Q: The target is a cysteine-rich CPCC domain-containing protein from Enterobacteriaceae: MKENKHSPCLCCGKRTLEERGNYEICAVCGWEDDPVQFADPDFSGGANSLSLHACRRAWAAVQRNKPTQSE

The starting design is an antibody Fv: VH: QVQLVQSGAEVKKPGSSVKVSCKASGGDFSLRTSHWVRQAPGQGLEYLGYILPRLGVTNYNEKFKGRVTITADKSTSTAYMELSSLRSEDTAVYYCARDERRKKEPGDQYWGQGTMVTVSS VL: DVVMTQSPLSLPVTLGQPASISCRSSQSLVRINGINYLYWFQQRPGQSPRRLIYKASNRVSGVPDRFSGSGSGTDFTLKISRVEAEDVGVYYCMQRGQSLPTFGQGTKLEIK

In silico complex, binder last:
Amino acid sequence: MKENKHSPCLCCGKRTLEERGNYEICAVCGWEDDPVQFADPDFSGGANSLSLHACRRAWAAVQRNKPTQSE
Amino acid sequence: QVQLVQSGAEVKKPGSSVKVSCKASGGDFSLRTSHWVRQAPGQGLEYLGYILPRLGVTNYNEKFKGRVTITADKSTSTAYMELSSLRSEDTAVYYCARDERRKKEPGDQYWGQGTMVTVSS
Amino acid sequence: DVVMTQSPLSLPVTLGQPASISCRSSQSLVRINGINYLYWFQQRPGQSPRRLIYKASNRVSGVPDRFSGSGSGTDFTLKISRVEAEDVGVYYCMQRGQSLPTFGQGTKLEIK
Repeated sequence: MKENKHSPCLCCGKRTLEERGNYEICAVCGWEDDPVQFADPDFSGGANSLSLHACRRAWAAVQRNKPTQSE
Repeated sequence: QVQLVQSGAEVKKPGSSVKVSCKASGGDFSLRTSHWVRQAPGQGLEYLGYILPRLGVTNYNEKFKGRVTITADKSTSTAYMELSSLRSEDTAVYYCARDERRKKEPGDQYWGQGTMVTVSS
Repeated sequence: DVVMTQSPLSLPVTLGQPASISCRSSQSLVRINGINYLYWFQQRPGQSPRRLIYKASNRVSGVPDRFSGSGSGTDFTLKISRVEAEDVGVYYCMQRGQSLPTFGQGTKLEIK
């Protein structure tokens, strides 16, 4: 059986991308994989109006507000 | 295939508010950015802002100075744009748009049919 | 704000002849790897806009190959190699080199 060869989304970490840097939209979090925003993670233009760092913060906030996880 | 159907035309008095709806069918509504753009009669396109429902994030054109609010209802797959303190220069067709997800071709957008909002005394 | 300036604003063209529309940005739109965040839209009479070109030179799927985009930095061009009756409408450039997009004023293409 083949291993999952998908690349991880830069925002949420889920393996949803067939190719890095090809503007694919992550099926889990909606991040569009813009290589310019990867190279400059504080750039808030391009394919995503949020920078990569801002998107990661927004995603983390969504995860913290879910009632299904605790340690 | 995604379709976007907007609410009907409205006539409003200055100082009031309008809330335009944009119902999506097809695709994953919460995953996709919903954009709002307007076009005054005989004029060009003007970007208002967006919502990304999955992340709970909005951003607005500063020109509107807090008069615009964009929201989403995931249960009905509907985005909303509300514009308050209406002025005659807010008379325009208001469009919603949403990007189509394609594996390697991030090209198409889907647009609603537009909603005419007329602000008159 | 990034100001997008189109030229001409009105473009009468004979059927079958080429057309060219210029778009100039007040700031450079080129980023690393040569990528330019510049887009072209077409709005036919009575219709919603549709995207034709993304990232300066890439045609959206289903857009006829008579449409092409070129340019980099601050100067961009949309060309139609042979204008057809269905090409009548208004063409807009748009930038995503900043956090929110801005549009050019539009170029109205008419058949004369």

How does it sit on the target?

A: All structures and binding outcomes here are computed predictions, not measurements. Numbering is sequential along each chain; H: and L: mark the binder's heavy and light chains, and unprefixed residues are the target's.

H:L31 and H:R54 cover the stretch from A27 to G30, H:L55 rests on helical A58 and W59, and H:Y50 lies against S49. The first light-chain loop surrounds V36, with L:R31 salt-bridged to D40 and L:Y37 hydrogen-bonded to Y23 and D34. L:R96 hydrogen-bonds to G46 and S49.

Q: What do H:R32Y and L:Y37F do in the opening round?

A: The modelled interface deteriorates sharply, so the start remains the parent sequence. H:R32 only grazes I25 beforehand, whereas phenylalanine at L:37 lacks the hydroxyl that bonds to Y23 and D34. That loss is a plausible cause, but the edited binder cannot be placed reliably enough to tell.

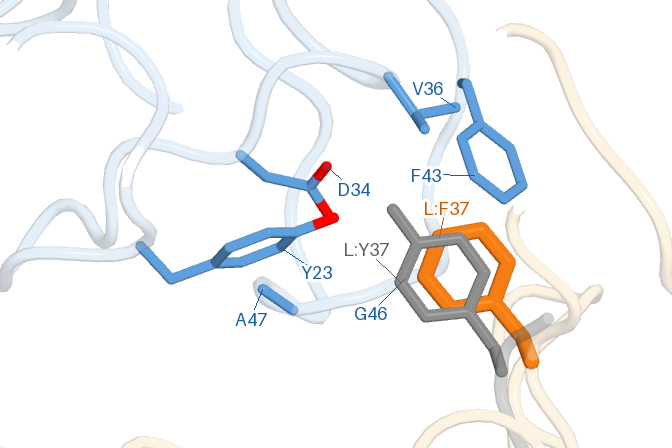
L:Y37F near Y23, D34 and V36, with the old side chain gray, the new one orange and target residues blue. Dashes in these pictures mark polar contacts in a single prediction; the text goes by what most predictions agree on, which may be fewer bonds.

Q: What about H:Y50N with H:E100V?

A: The modelled interface improves, and both edits enter the parent sequence. Asparagine hydrogen-bonds to S49 where tyrosine only leans on it, a sensible match for a small polar partner. H:E100 has no lasting contact, and valine just brushes I25, though removing a negative charge near an acidic target may also help.

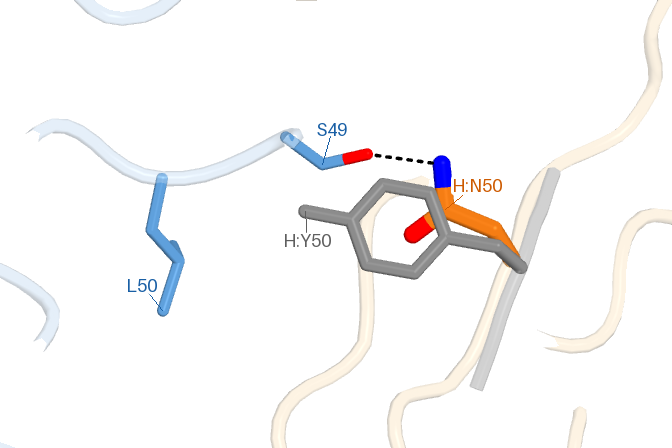
H:Y50N beside S49 and L50.

Q: How do H:R32D and L:R31Y fare?

A: They make the modelled interface deteriorate. H:R32 now rests on I25 in the parent sequence, and aspartate gives that up. Tyrosine at L:31 keeps arginine's contacts with V36 and F43 but, being neutral, cannot replace its salt bridge to D40. Either loss could matter.

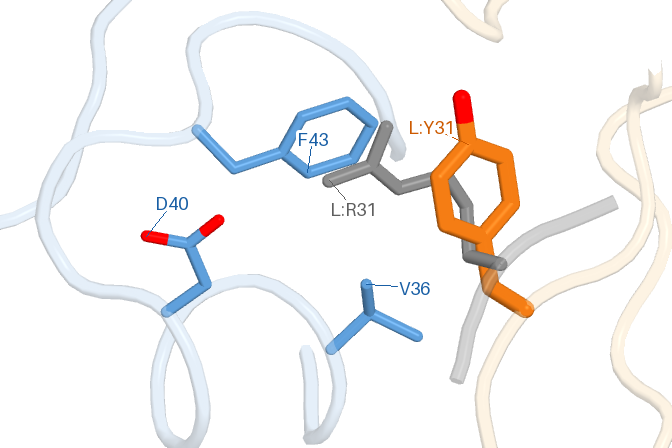
L:R31Y beside V36, D40 and F43.

Q: And H:N50H with H:L55F?

A: The modelled interface deteriorates. Histidine touches S49 without asparagine's hydrogen bond. Phenylalanine keeps leucine's A58 and W59 contacts and adds C55 and V62, while neighbouring H:R54 comes off C29. Wider coverage of the helix apparently does not offset these losses.

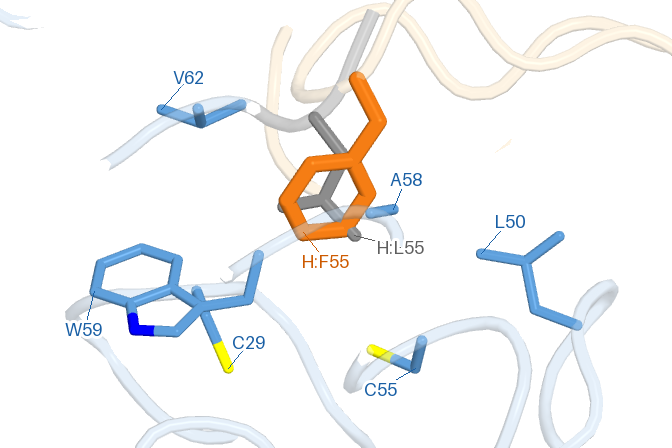
H:L55F among C55, A58, W59 and V62.

Q: What follows from H:L55Y and L:G97Y?

A: A large deterioration of the modelled interface follows. H:Y55 adds V62 and a bond to the C29 backbone, but H:R54 loses its hold on V28 and C29, and H:N50 its bond to S49. L:Y97, like the glycine, only skims the target. The ring at H:55 may disturb its neighbours, although the edits are not separated.

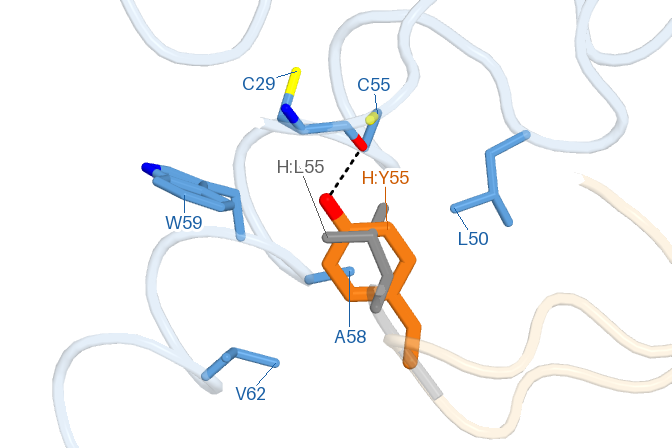
H:L55Y among C29, A58, W59 and V62.

Q: How does the round with H:N50Y and L:Q98T go?

A: The modelled interface deteriorates. Restoring tyrosine trades the S49 hydrogen bond for simple packing, while L:98 grazes S44 and G45 with either side chain. This points to H:N50 as a useful part of the earlier gain, though it is not changed alone.

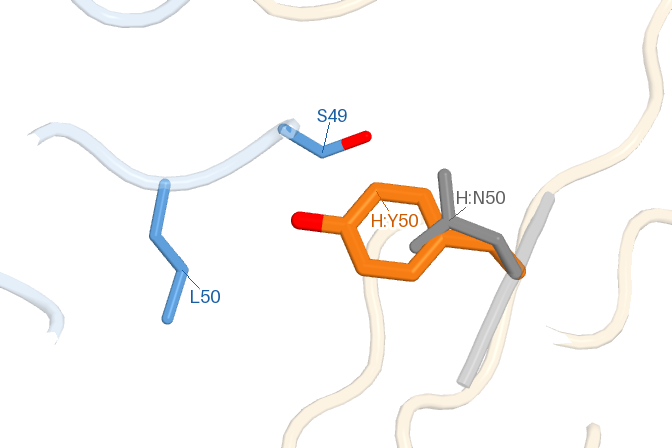
H:N50Y beside S49 and L50.

Q: What happens with H:P106D and L:N33Y?

A: This pair improves the modelled interface and is carried forward. L:N33 only brushes P35 and V36, whereas tyrosine settles against P35; aromatic rings often stack well on proline. H:106 has no stable contact as proline or aspartate here. Elsewhere, H:N59 gains a bond to the S49 backbone, H:E105 reaches Y23, and H:K103 loses a salt bridge to E18. Neither edit can take sole credit.

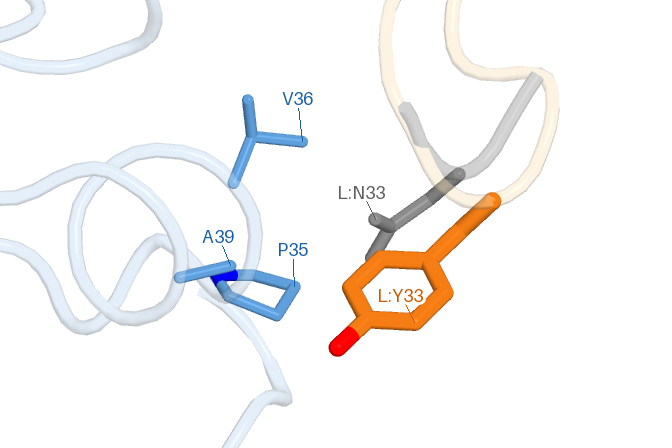
L:N33Y near P35, V36 and A39.

Q: And H:G107V with L:I32L?

A: Here the modelled interface deteriorates. L:I32 fits against V36 and A39, but leucine hardly reaches them, suggesting that branching matters as well as hydrophobicity. H:107 stays off the target, though valine could restrict its loop, and nearby H:E105 leaves Y23.

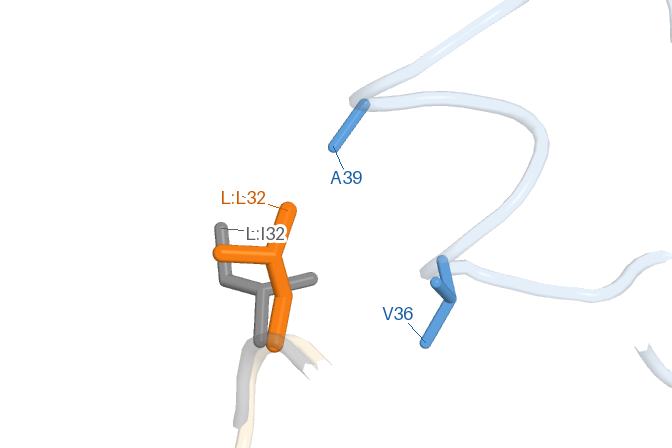
L:I32L beside V36 and A39.

Q: What does pairing H:N50Y with L:R31Y do?

A: The modelled interface deteriorates severely. L:Y31 retains V36 and F43 but forfeits the D40 salt bridge. H:Y50 does bond to the S49 backbone this time, yet H:N59 loses its own bond there, and L:Y37 its bond to Y23. New polar contacts elsewhere seem not to compensate.

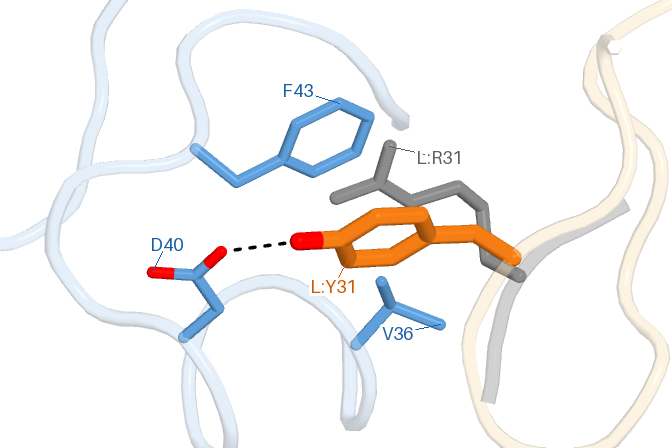
L:R31Y with V36, D40 and F43.

Q: How do H:R54P and L:Y37Q turn out?

A: With these, the modelled interface deteriorates. Proline still touches C29 but loses arginine's contact with W59 and cannot donate a hydrogen bond to the V28 backbone. Glutamine keeps only F43, giving up tyrosine's bonds to Y23 and D34 and its packing against V36 and G46. Both replacements may be too short to span the old partners.

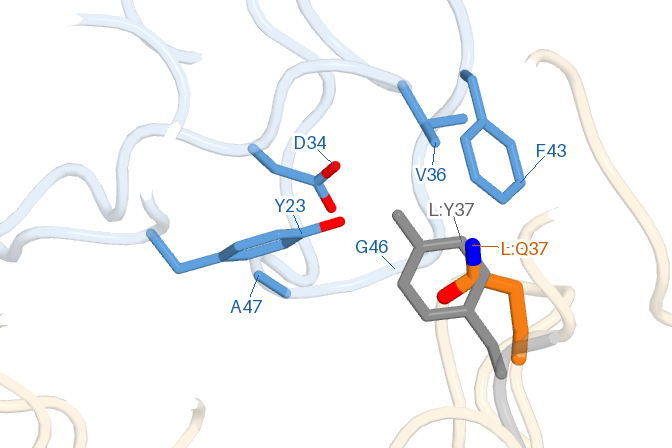
L:Y37Q among Y23, D34, V36, F43 and G46.

Q: What about H:L55F alongside L:K55T?

A: The modelled interface deteriorates steeply. Phenylalanine again spreads onto C55 and V62, and H:N50 loses its S49 bond despite being unedited. Threonine, shorter than lysine, drops the Y23 contact, and H:E105 also leaves that ring. Both crowding at the helix and uncovering Y23 could contribute.

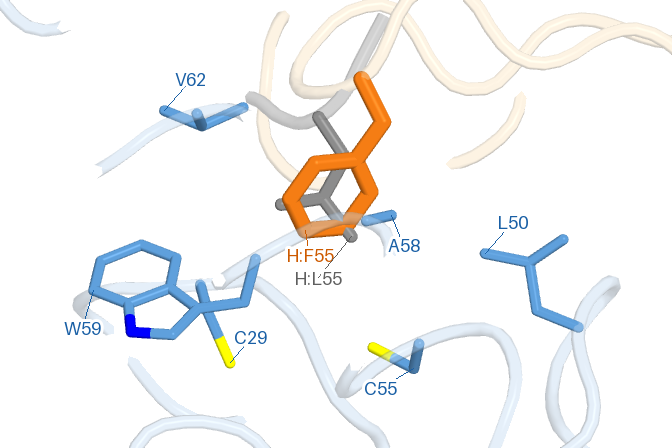
H:L55F beside C55, A58, W59 and V62.

Q: What comes of H:N50Y with L:R96G?

A: The result is a large deterioration of the modelled interface. Glycine preserves the backbone-to-backbone bond with G46 but has no side chain for arginine's further bonds to G46 and S49. H:Y50 merely rests on S49, and H:N59 lets go too. S49 thus loses three hydrogen-bond partners, a plausible reason for the size of the drop.

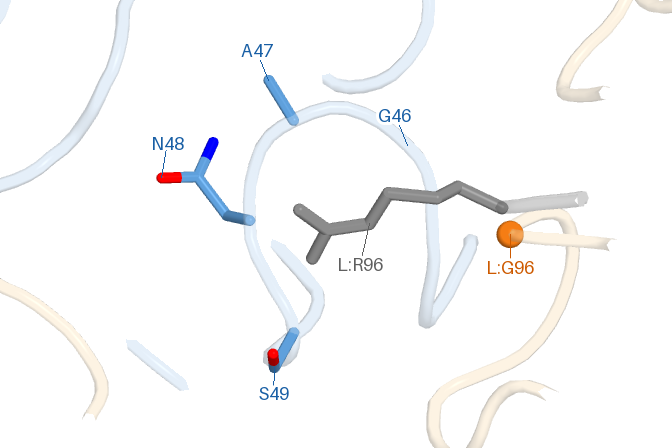
L:R96G beside G46, A47, N48 and S49.

Q: And H:E105F with L:G97W?

A: The modelled interface deteriorates. Phenylalanine removes a negative charge close to E32, which might seem helpful, but it does not keep glutamate's contact with Y23. L:Y37 also loses its bond to that residue. Tryptophan, for all its bulk, skims F43 and G45 as glycine does, so it apparently offers little in return.

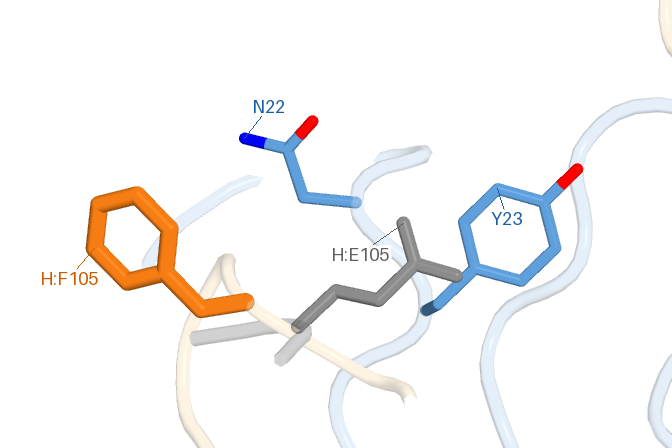
H:E105F near N22 and Y23.

Q: What do L:R31Y and L:R96G do together?

A: Together they make the modelled interface deteriorate. Packing against V36 and F43 survives, as does the main-chain bond to G46. Gone are the D40 salt bridge and the side-chain bonds to G46 and S49, suggesting that these arginines contribute through their charged, hydrogen-bonding tips.

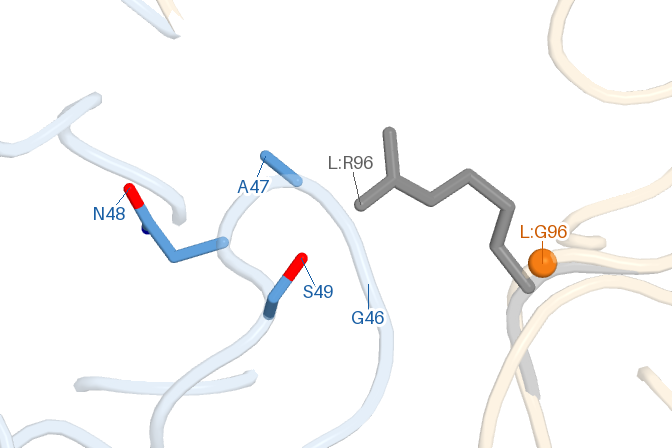
L:R96G along the loop from G46 to S49.

Q: How about H:L31Y with L:S99W?

A: The modelled interface holds about level. Tyrosine keeps A27 but not leucine's contacts with C29 and G30, while H:L52 picks up G30. Tryptophan lies against S49, where serine touches S44. These exchanges may roughly cancel, even with the H:N59 bond to S49 gone.

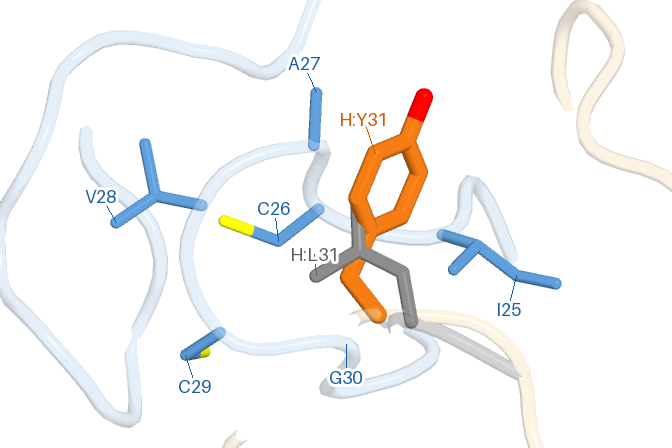
H:L31Y near A27, C29 and G30.

Q: And H:L31Y with L:Q98H?

A: Again the modelled interface is essentially unchanged. H:Y31 touches only A27, H:L52 covers G30, and histidine, like glutamine, just grazes S44. The H:N59 bond to S49 and the L:R31 salt bridge to D40 both disappear without evident cost. The contacts do not explain this, and it cautions against treating that bridge as indispensable.

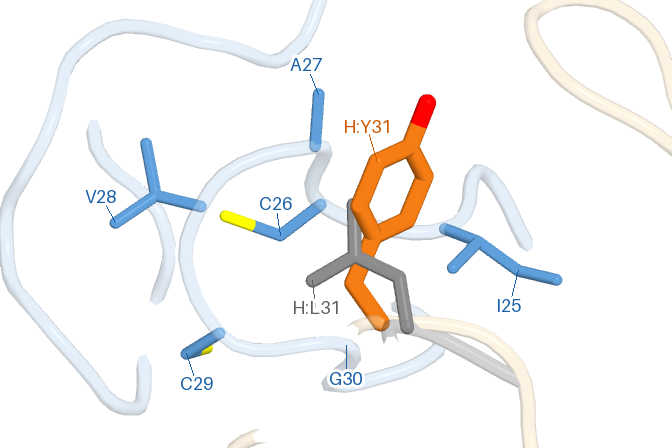
H:L31Y along the stretch from I25 to G30.

Q: What happens with L:R31N and L:Y37F?

A: The modelled interface deteriorates greatly. Asparagine keeps V36 but leaves D40 and F43, bonding to Y23 instead. Phenylalanine lies against Y23, G46 and A47, without tyrosine's bonds to Y23 and D34 or its contacts with V36 and F43. L:I35 also meets Y23, so the loop seems to settle into a different, less favourable position.

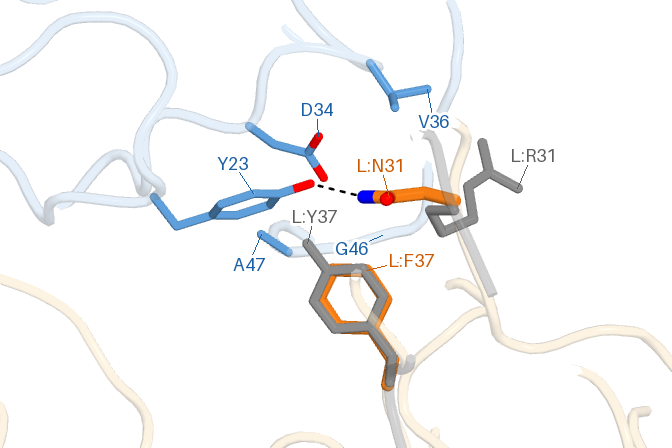
L:Y37F and L:R31N near Y23, D34, V36, G46 and A47, with the old binder laid onto the new pose.

Q: Which design comes out best overall?

A: It carries H:Y50N, H:E100V, H:P106D and L:N33Y, and its modelled interface is confidently predicted and greatly improved over the start. Its sequence is: VH: QVQLVQSGAEVKKPGSSVKVSCKASGGDFSLRTSHWVRQAPGQGLEYLGNILPRLGVTNYNEKFKGRVTITADKSTSTAYMELSSLRSEDTAVYYCARDVRRKKEDGDQYWGQGTMVTVSS VL: DVVMTQSPLSLPVTLGQPASISCRSSQSLVRIYGINYLYWFQQRPGQSPRRLIYKASNRVSGVPDRFSGSGSGTDFTLKISRVEAEDVGVYYCMQRGQSLPTFGQGTKLEIK

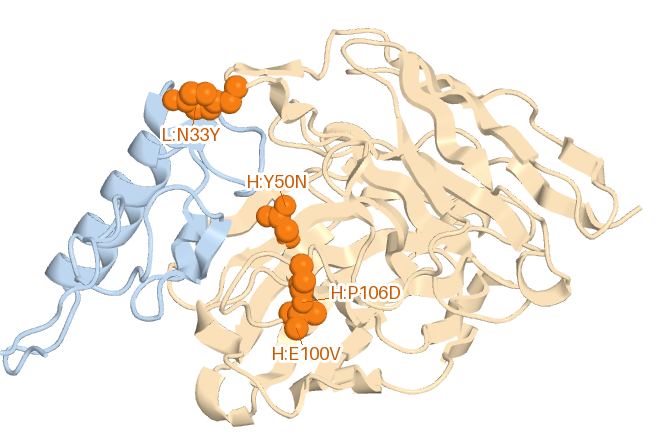
The whole final complex, with the target pale blue, the binder pale orange and the side chains that differ from the start as orange spheres.

Q: What does this target want from a binder?

A: The predictions favour hydrogen bonds to the loop from G46 to S49, supplied by a compact asparagine at H:50 and a long arginine at L:96. They favour tyrosine at L:37, bonding to Y23 and D34, and close packing from P35 to F43 by arginine at L:31, isoleucine at L:32 and tyrosine at L:33. Arginine at H:54 holds the V28 backbone, leucine at H:55 suits the helix at A58 and W59, and L:K55 and H:E105 keep Y23 covered.

They disfavour rings at H:50 and H:55, losing the L:37 hydroxyl, and replacing the interface arginines. H:31, L:98 and L:99 appear more tolerant. Because every round pairs two edits, these preferences for individual positions remain inferences.